Student: The target is a bacterial tyrosine-specific protein phosphatase domain-containing protein, with this sequence: MKVVLNSVLFKAQPPNYTKIDDTVSRSAQPAKEDFKWLKEQGVSDIINFRTMYKSDLNFSEKNVVESLGMNYHNIPTVSAAPQQEGVNLFLGLIENIKQRNGKVHIHCKAGADRTGMYSFIYKMLNGIGNLNDNKAEWISHGHNTKRYPDMIAWAENILKKLK

The starting minibinder is: MLRVEIYDEDGFGNKYLAVFEINYDDKSKKWVAESYQYEKNENGEYVLIAKPQIFRDKSLKLIRQILKDVLSDYEFDNVEFID

In silico complex, binder last:
């Protein structure tokens, strides 16, 4: 009797993965094979918030993403000093992707601080959840409030400027 | 003044250079941190592959934290500044 368990027990889903809505999903840094899984979920676009184009990877993320027929975008973001220009670029990319009926996956290293900030802004602007729940969700994905005590307040201030 | 140059290579043989600089701007009375990222092309030249990031602040503490965050993305998680 042969037992084939690998296809059932192994998921190529990226770490810290959540689907925010029909358009946007989020995670920590995907492994090389996780990008194929994302393509299979219908993802058309990847937004990477890491500050280094190549960092601790053994592969070119841009080349892997593009070889799978997805679009690659990099919005380098520093958790200690997020910038409004980065948020504006992110929102502009999301609008473009929505207009062509695409799906976007967003990530940083841990999928917590930087990815959580952009997810929080996206959710608040799109009427997904309430303020307290969306802050709690950001923290539940690993946002470090001790290391970055001002990051949530910064994101709330950006929401005021955008509205 | 601080300047850090990090040369790296991925698993496909592509070569990268990251440059980080911290300077004090006497005119604005602010510290300025700049981050540049290059990839080596087929002619052996390093070309810019990302929009440079520029941060300005009166607090050197914040500027140092920014560099720590960037270096953490690069696998240097426990950087300490020693004056």
């Amino acid at each position: 009797m042969k037992v084939v368990l690998n296809s059932v027990l192994f998921k190529a889903q990226p770490p810290n993965y959540t689907k925010i809505d029909d358009t946007v999903s989020r995670s920590a840094q995907p492994a090389k094979e996780d990008f194929k899984w994302l393509k299979e979920q219908g993802v058309s676009d990847i937004i990477n918030f890491r500050t280094m184009y190549k960092s601790d990877l053994n592969f070119s993320e841009k080349n892997v993403v593009e070889s799978l027929g997805m679009n690659y975008h990099n919005i380098p973001t520093v958790s200690a000093a997020p910038q409004q220009e980065g948020v504006n670029l992110f929102l502009g990319l999301i609008e473009n992707i929505k207009q062509r009926n695409g799906k976007v996956h967003i990530h940083c290293k841990a999928g917590a601080d930087r990815t959580g900030m952009y997810s929080f802004i996206y959710k608040m602007l799109n009427g997904i959840g309430n303020l307290n729940d969306n802050k709690a969700e950001w923290i539940s994905h690993g946002h470090n409030t001790k290391r970055y005590p001002d990051m949530i307040a910064w994101a709330e201030n950006i929401l005021k400027k955008l509205k | 003044m601080l300047r850090v140059e990090i040369y790296d290579e991925d698993g496909f043989g592509n070569k990268y250079l990251a440059v980080f600089e911290i300077n004090y701007d006497d005119k604005s009375k602010k510290w300025v941190a700049e981050s540049y990222q290059y990839e080596k092309n087929e002619n052996g030249e390093y070309v810019l592959i990302a929009k440079p990031q520029i941060f300005r602040d009166k607090s050197l503490k914040l500027i140092r934290q920014i560099l720590k965050d960037v270096l953490s993305d690069y696998e240097f998680d426990n950087v300490e500044f020693i004056d």

All structures and binding outcomes here are computer predictions, not measurements.

In D69L, the binder's helix loses Asp69, which touches target Val78, forms a salt bridge with Arg147, and hydrogen-bonds to Tyr148 and the Ala80 backbone. Is this mutant predicted to be the better binder?

Tutor: No, it is predicted to be far worse, with no reliable bound arrangement. Leucine is similar in size but cannot supply the charge or hydrogen bonds, which is the likely problem.

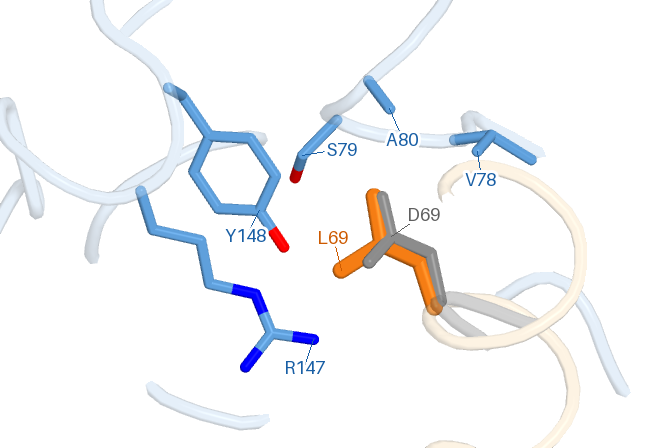
D69L laid onto the earlier design's pose, with the old side chain gray, the new one orange, and target Val78, Ala80, Arg147 and Tyr148 blue. Only one of the repeated predictions is pictured each time, with dashes for its possible hydrogen bonds; the description keeps to bonds found in a majority of the models.

Student: Binder Glu75 sits in a loop near the like-charged target Asp56. Is binding lost with E75D?

Tutor: No, predicted binding is preserved, and the start remains the incumbent. Asp75 pairs with target Lys109 but also lies against Asp56, so attraction and repulsion may offset each other.

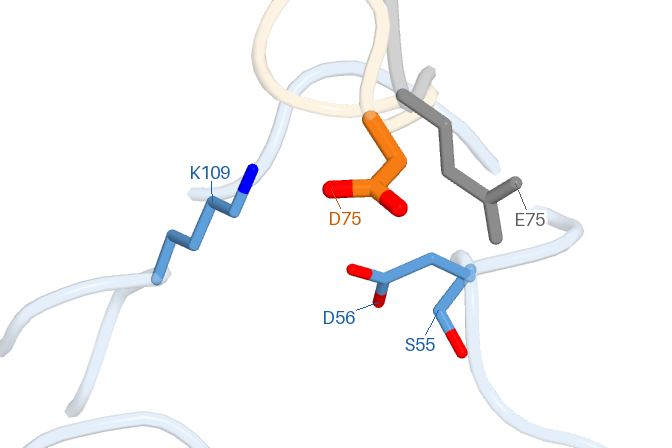
E75D beside target Ser55, Asp56 and Lys109.

Student: Asp73, in the binder's helix, forms salt bridges with target Arg50 and Arg114 and hydrogen bonds with Thr51. If D73N were made, would binding suffer?

Tutor: Yes, predicted binding would suffer badly, and the binder's placement becomes uncertain. Asparagine keeps the shape without the charge, suggesting that those arginines need an acidic partner.

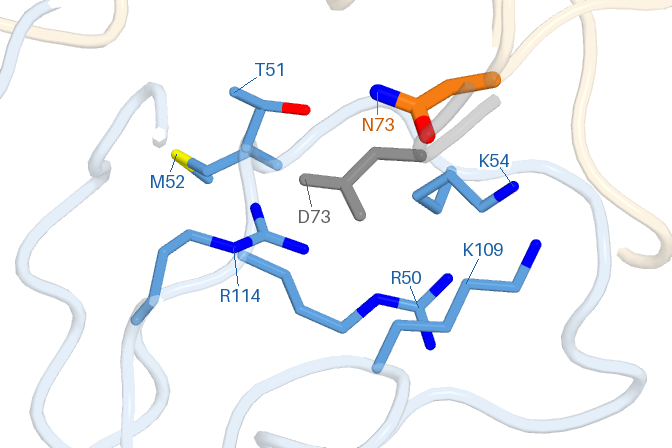
D73N with target Arg50, Thr51 and Arg114.

Student: Asp8, on the binder's first strand, forms a salt bridge with target Lys54. True or false: D8Y is predicted to bind less tightly than the incumbent.

Tutor: False; it is predicted to bind more tightly, and D8Y is carried forward. Tyr8 rests against target Met52 and Leu57, while binder Asp10 gains contact with target Ser60. Covering those hydrophobic side chains probably pays more than an exposed charge pair.

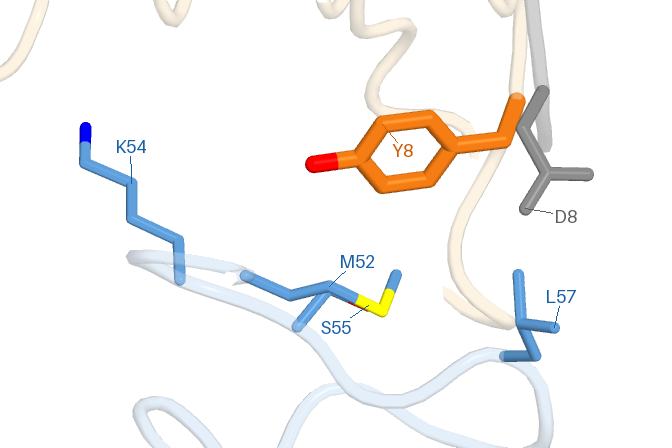
D8Y among target Met52, Lys54 and Leu57.

Student: Tyr74, in the binder's helix, also touches target Met52. Up, down or flat: how does Y74I affect binding?

Tutor: Down, in the prediction. Ile74 still reaches target Met52, but binder Tyr8 no longer does, and the binder also loses its contacts with target Ser60 and Glu85. The aromatic ring may help seat the surrounding interface.

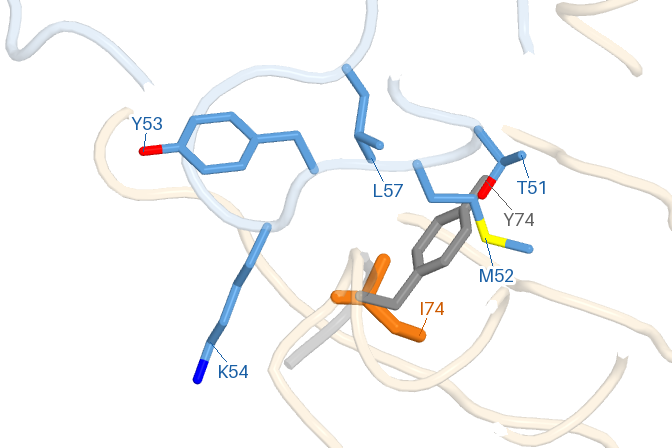
Y74I near target Thr51, Met52 and Leu57.

Student: D69W replaces the binder aspartate that engages target Arg147 and Tyr148. Is this mutant predicted to bind better?

Tutor: No, it is predicted to be much worse, and no dependable complex emerges. Tryptophan is bulky, but since leucine also fares badly, the missing carboxylate is the simpler explanation.

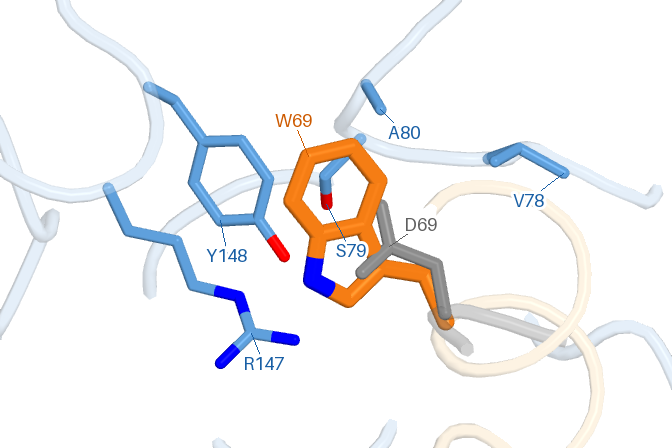
D69W laid onto the earlier design's pose, with target Val78, Arg147 and Tyr148.

Student: Binder Asp77, in a loop, makes a salt bridge with target Lys109. Is binding lost with D77W?

Tutor: Yes, predicted binding declines sharply, leaving no trustworthy contacts to inspect. The cause could be the lost charge pair, the large ring, or both.

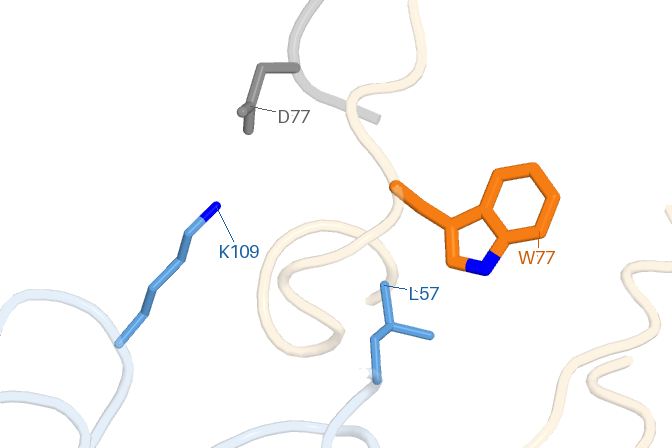
D77W overlaid on the earlier design's pose, beside target Leu57 and Lys109.

Student: If D73Y were made, replacing the binder's partner for target Arg50, Thr51 and Arg114, would binding suffer?

Tutor: Yes, it is expected to suffer severely, with no well-defined docking position. Tyrosine can form hydrogen bonds, but it presumably cannot replace a compact negative charge beside the arginines.

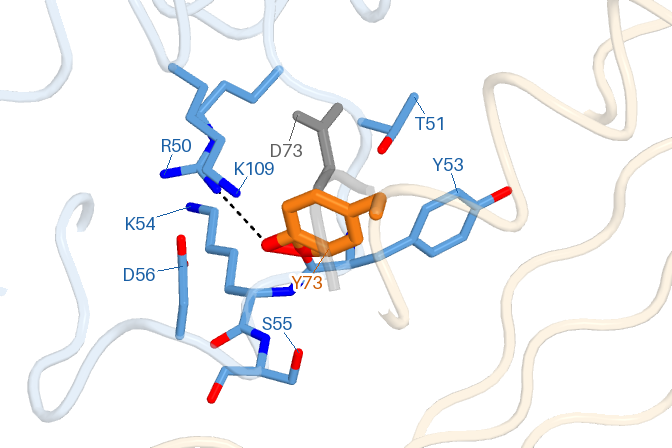
D73Y with target Arg50, Thr51 and Lys109.

Student: D73I puts a branched hydrophobic residue beside the same target arginines. True or false: it binds less tightly than the incumbent.

Tutor: True, it is predicted to bind far less tightly, again without a settled placement. Isoleucine offers neither charge nor side-chain hydrogen bonds, likely leaving this polar site unsatisfied.

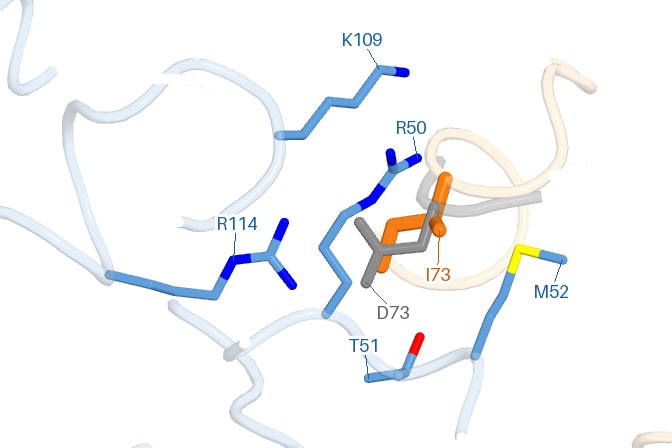
D73I laid onto the earlier design's pose, among target Arg50, Thr51 and Arg114.

Student: Consider I49T, Q65Y and D69M together. Binder loop residue Ile49 touches target Tyr53 and Lys54; in the binder's helix, Gln65 meets target Ala80 and Asp69 pairs with target Arg147. Up, down or flat?

Tutor: Far down in predicted binding, and the complex is too uncertain to read. Losing Asp69 could be enough, given its other replacements, but the three effects cannot be separated.

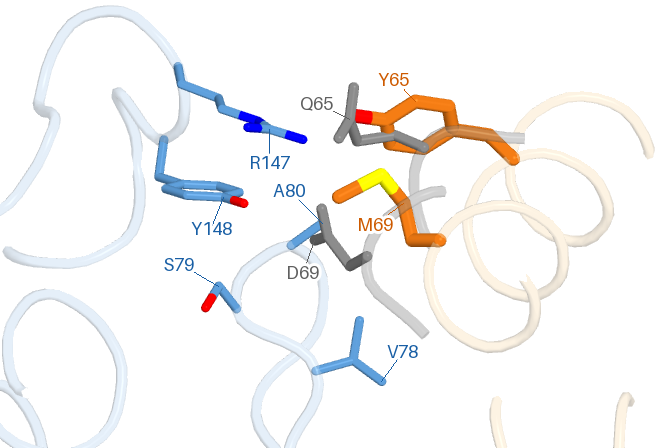
D69M and Q65Y near target Val78, Ala80, Arg147 and Tyr148.

Student: Binder Phe12, in a loop, lies against target Ser60 and Asn63. Is F12E predicted to be the better binder?

Tutor: Yes, predicted better, so F12E joins D8Y in the incumbent. Glu12 forms a salt bridge with target Lys32. Binder Gln37 regains contact with target Met52 and the backbone of Thr51 and Tyr53, while binder Phe55 leaves target Gln83. A polar residue may suit this polar patch, though the gain could also come from those shifts elsewhere.

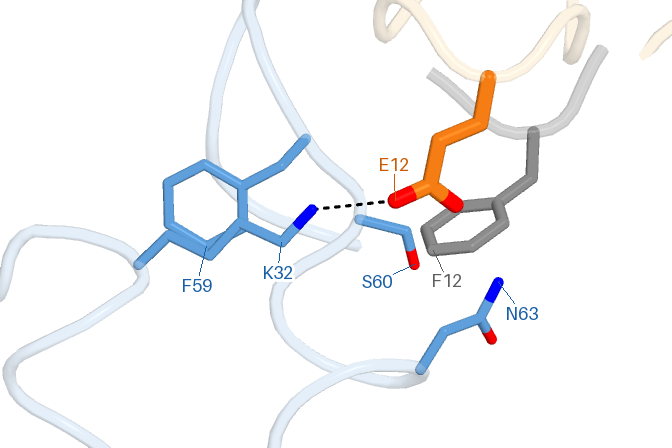
F12E with target Lys32, Ser60 and Asn63.

Student: In this incumbent, binder Glu75 forms salt bridges with target Arg50 and Lys109 and touches Leu57. Is binding lost with E75G?

Tutor: Yes, computed binding declines. Gly75 only grazes target Asp56, and binder Tyr8, Gln37 and Glu39 lose contacts with target Leu57, Tyr53 and Lys54, respectively. Giving up the salt bridges with nothing in return probably loosens this region.

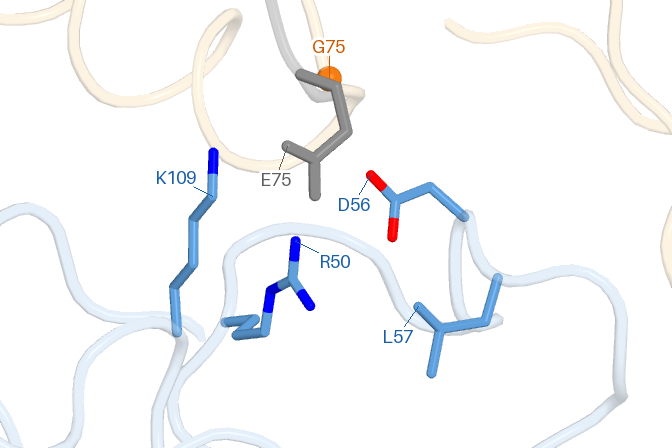
E75G beside target Arg50, Asp56, Leu57 and Lys109.

Student: Tyr16, on the binder's second strand, touches target Lys54, while binder Asp69 and Glu75 hold the salt bridges already described. If Y16D, D69F and E75K were made together, would binding suffer?

Tutor: Yes, modelled binding would suffer greatly, with no credible bound arrangement. Removing Asp69 is again a suspect, and binder Lys75 might repel target Arg50 and Lys109, but no single substitution can be blamed.

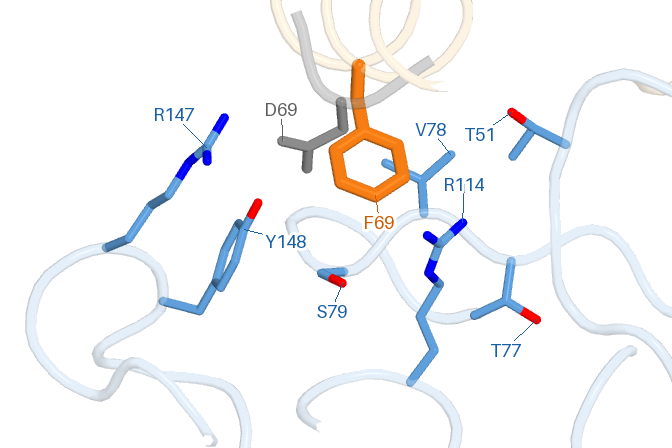
D69F with target Val78, Arg114, Arg147 and Tyr148.

Student: Gln53, on the binder's fifth strand, touches target Pro76 and hydrogen-bonds to its backbone. Val70, in the binder's helix, touches target Thr51, and binder Glu75 pairs with target Arg50 and Lys109. True or false: combining Q53M, V70I and E75G weakens binding.

Tutor: False; this mutant is predicted to bind more tightly, and all three substitutions are carried forward. Binder Met53 lies against target Thr51 and Pro76, binder Ile70 spans target Thr51 and Val78, and Gly75 has no lasting contact. Since E75G alone is unfavorable, fuller nonpolar packing from the other two plausibly supplies the gain, though neither is isolated.

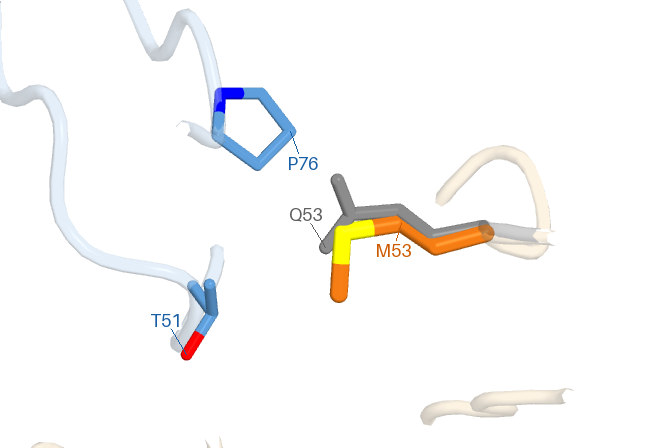
Q53M beside target Thr51 and Pro76.

Student: Binder Asp73 now touches target Met52 as well as Arg50, Thr51 and Arg114. Up, down or flat: what does D73Y do in this incumbent?

Tutor: Steeply down, by prediction. Tyr73 contacts target Thr51, Val78 and Arg114 and hydrogen-bonds to the Ser79 backbone, but the binder shifts. Its Tyr8 leaves target Met52 and Leu57, and its Asp10 leaves target Phe59. The new contacts apparently cannot replace the salt bridges.

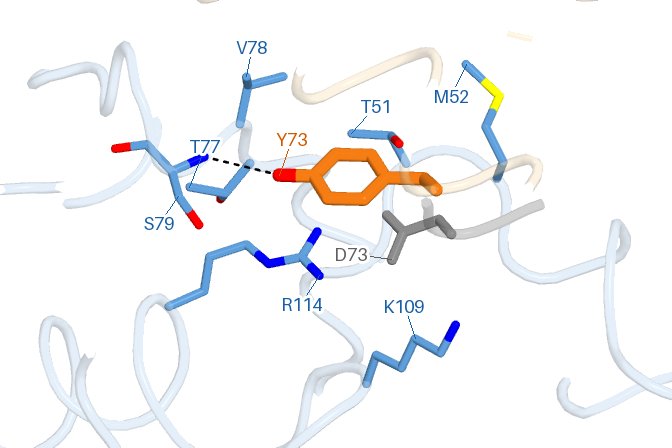
D73Y among target Thr51, Val78, Ser79 and Arg114.

Student: Binder Gly75 has no consistent partner on the target. Is G75I predicted to bind better?

Tutor: No, predicted far worse. Ile75 merely brushes target Asp56. The backbone of binder Ile70 gains a hydrogen bond to target Thr51, but binder Tyr8, Asp10 and Glu39 lose target Leu57, Phe59 and Lys54, respectively. A branched hydrophobic residue may fit this loop's charged surroundings less well than an acid or glycine.

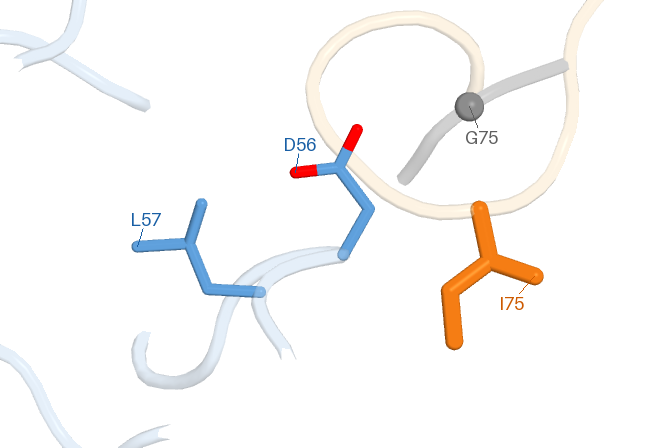
G75I near target Asp56 and Leu57.

Student: Binder Glu12 now hydrogen-bonds to target Asn63, while the binder's Phe20, on its second strand, and Asp26, in a loop, make no persistent contact. Is binding lost with E12F, F20L and D26E together?

Tutor: No, predicted binding is about the same, and the incumbent stays. Binder Phe12 touches target Ser60, the other two new residues remain unengaged, and binder Asp10 loses target Phe59. The contacts don't explain why reversing F12E costs so little here; its benefit may depend on the other residues.

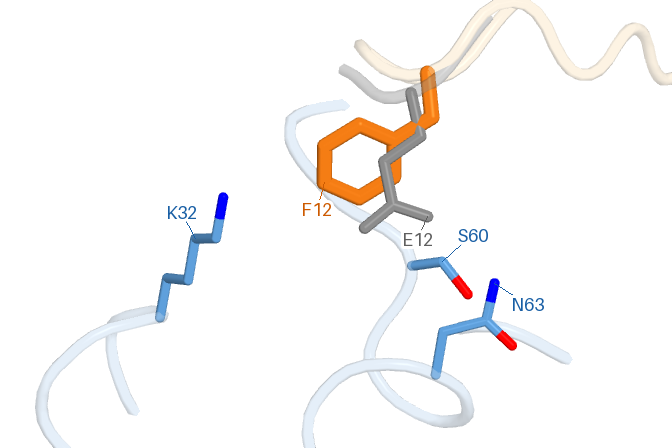
E12F with target Lys32, Ser60 and Asn63.

Student: Which design is best overall?

Tutor: The one carrying D8Y, F12E, Q53M, V70I and E75G, which is predicted to bind far better than the start, with a confidently modelled interface. Its sequence is: MLRVEIYYEDGEGNKYLAVFEINYDDKSKKWVAESYQYEKNENGEYVLIAKPMIFRDKSLKLIRQILKDILSDYGFDNVEFID

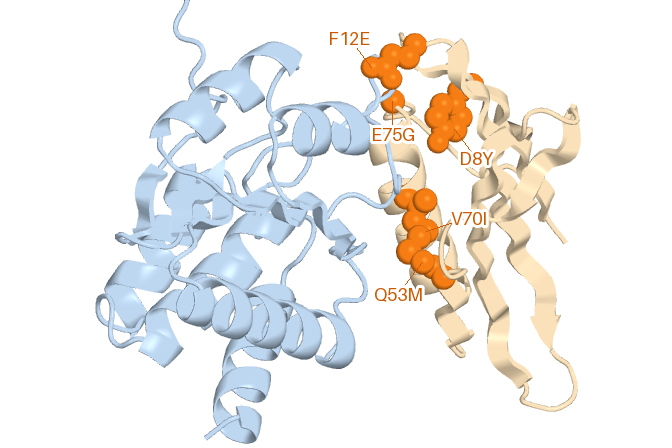
The whole final complex, with the target pale blue, the binder pale orange, and side chains that differ from the start as orange spheres.

Student: What does this target want from a binder?

Tutor: Above all, the predictions favor acids facing its basic residues: binder Asp69 at target Arg147, binder Asp73 at target Arg50 and Arg114, and binder Asp77 at target Lys109. The case for Asp77 rests on tryptophan alone, whereas at Asp73 even asparagine is very costly.

Around those anchors, they favor aromatic and nonpolar side chains against the target's loops. Binder Tyr8 and Tyr74 cover target Met52, and binder Met53 and Ile70, supported only in combination, cover target Thr51, Pro76 and Val78.

Binder positions 12 and 75 appear to depend on context. Glutamate at 12 can help without seeming essential, and 75 accepts either acid, or glycine when Met53 and Ile70 accompany it. The predictions argue against isoleucine at binder position 74 or 75, and against trading an anchoring aspartate for a neutral side chain.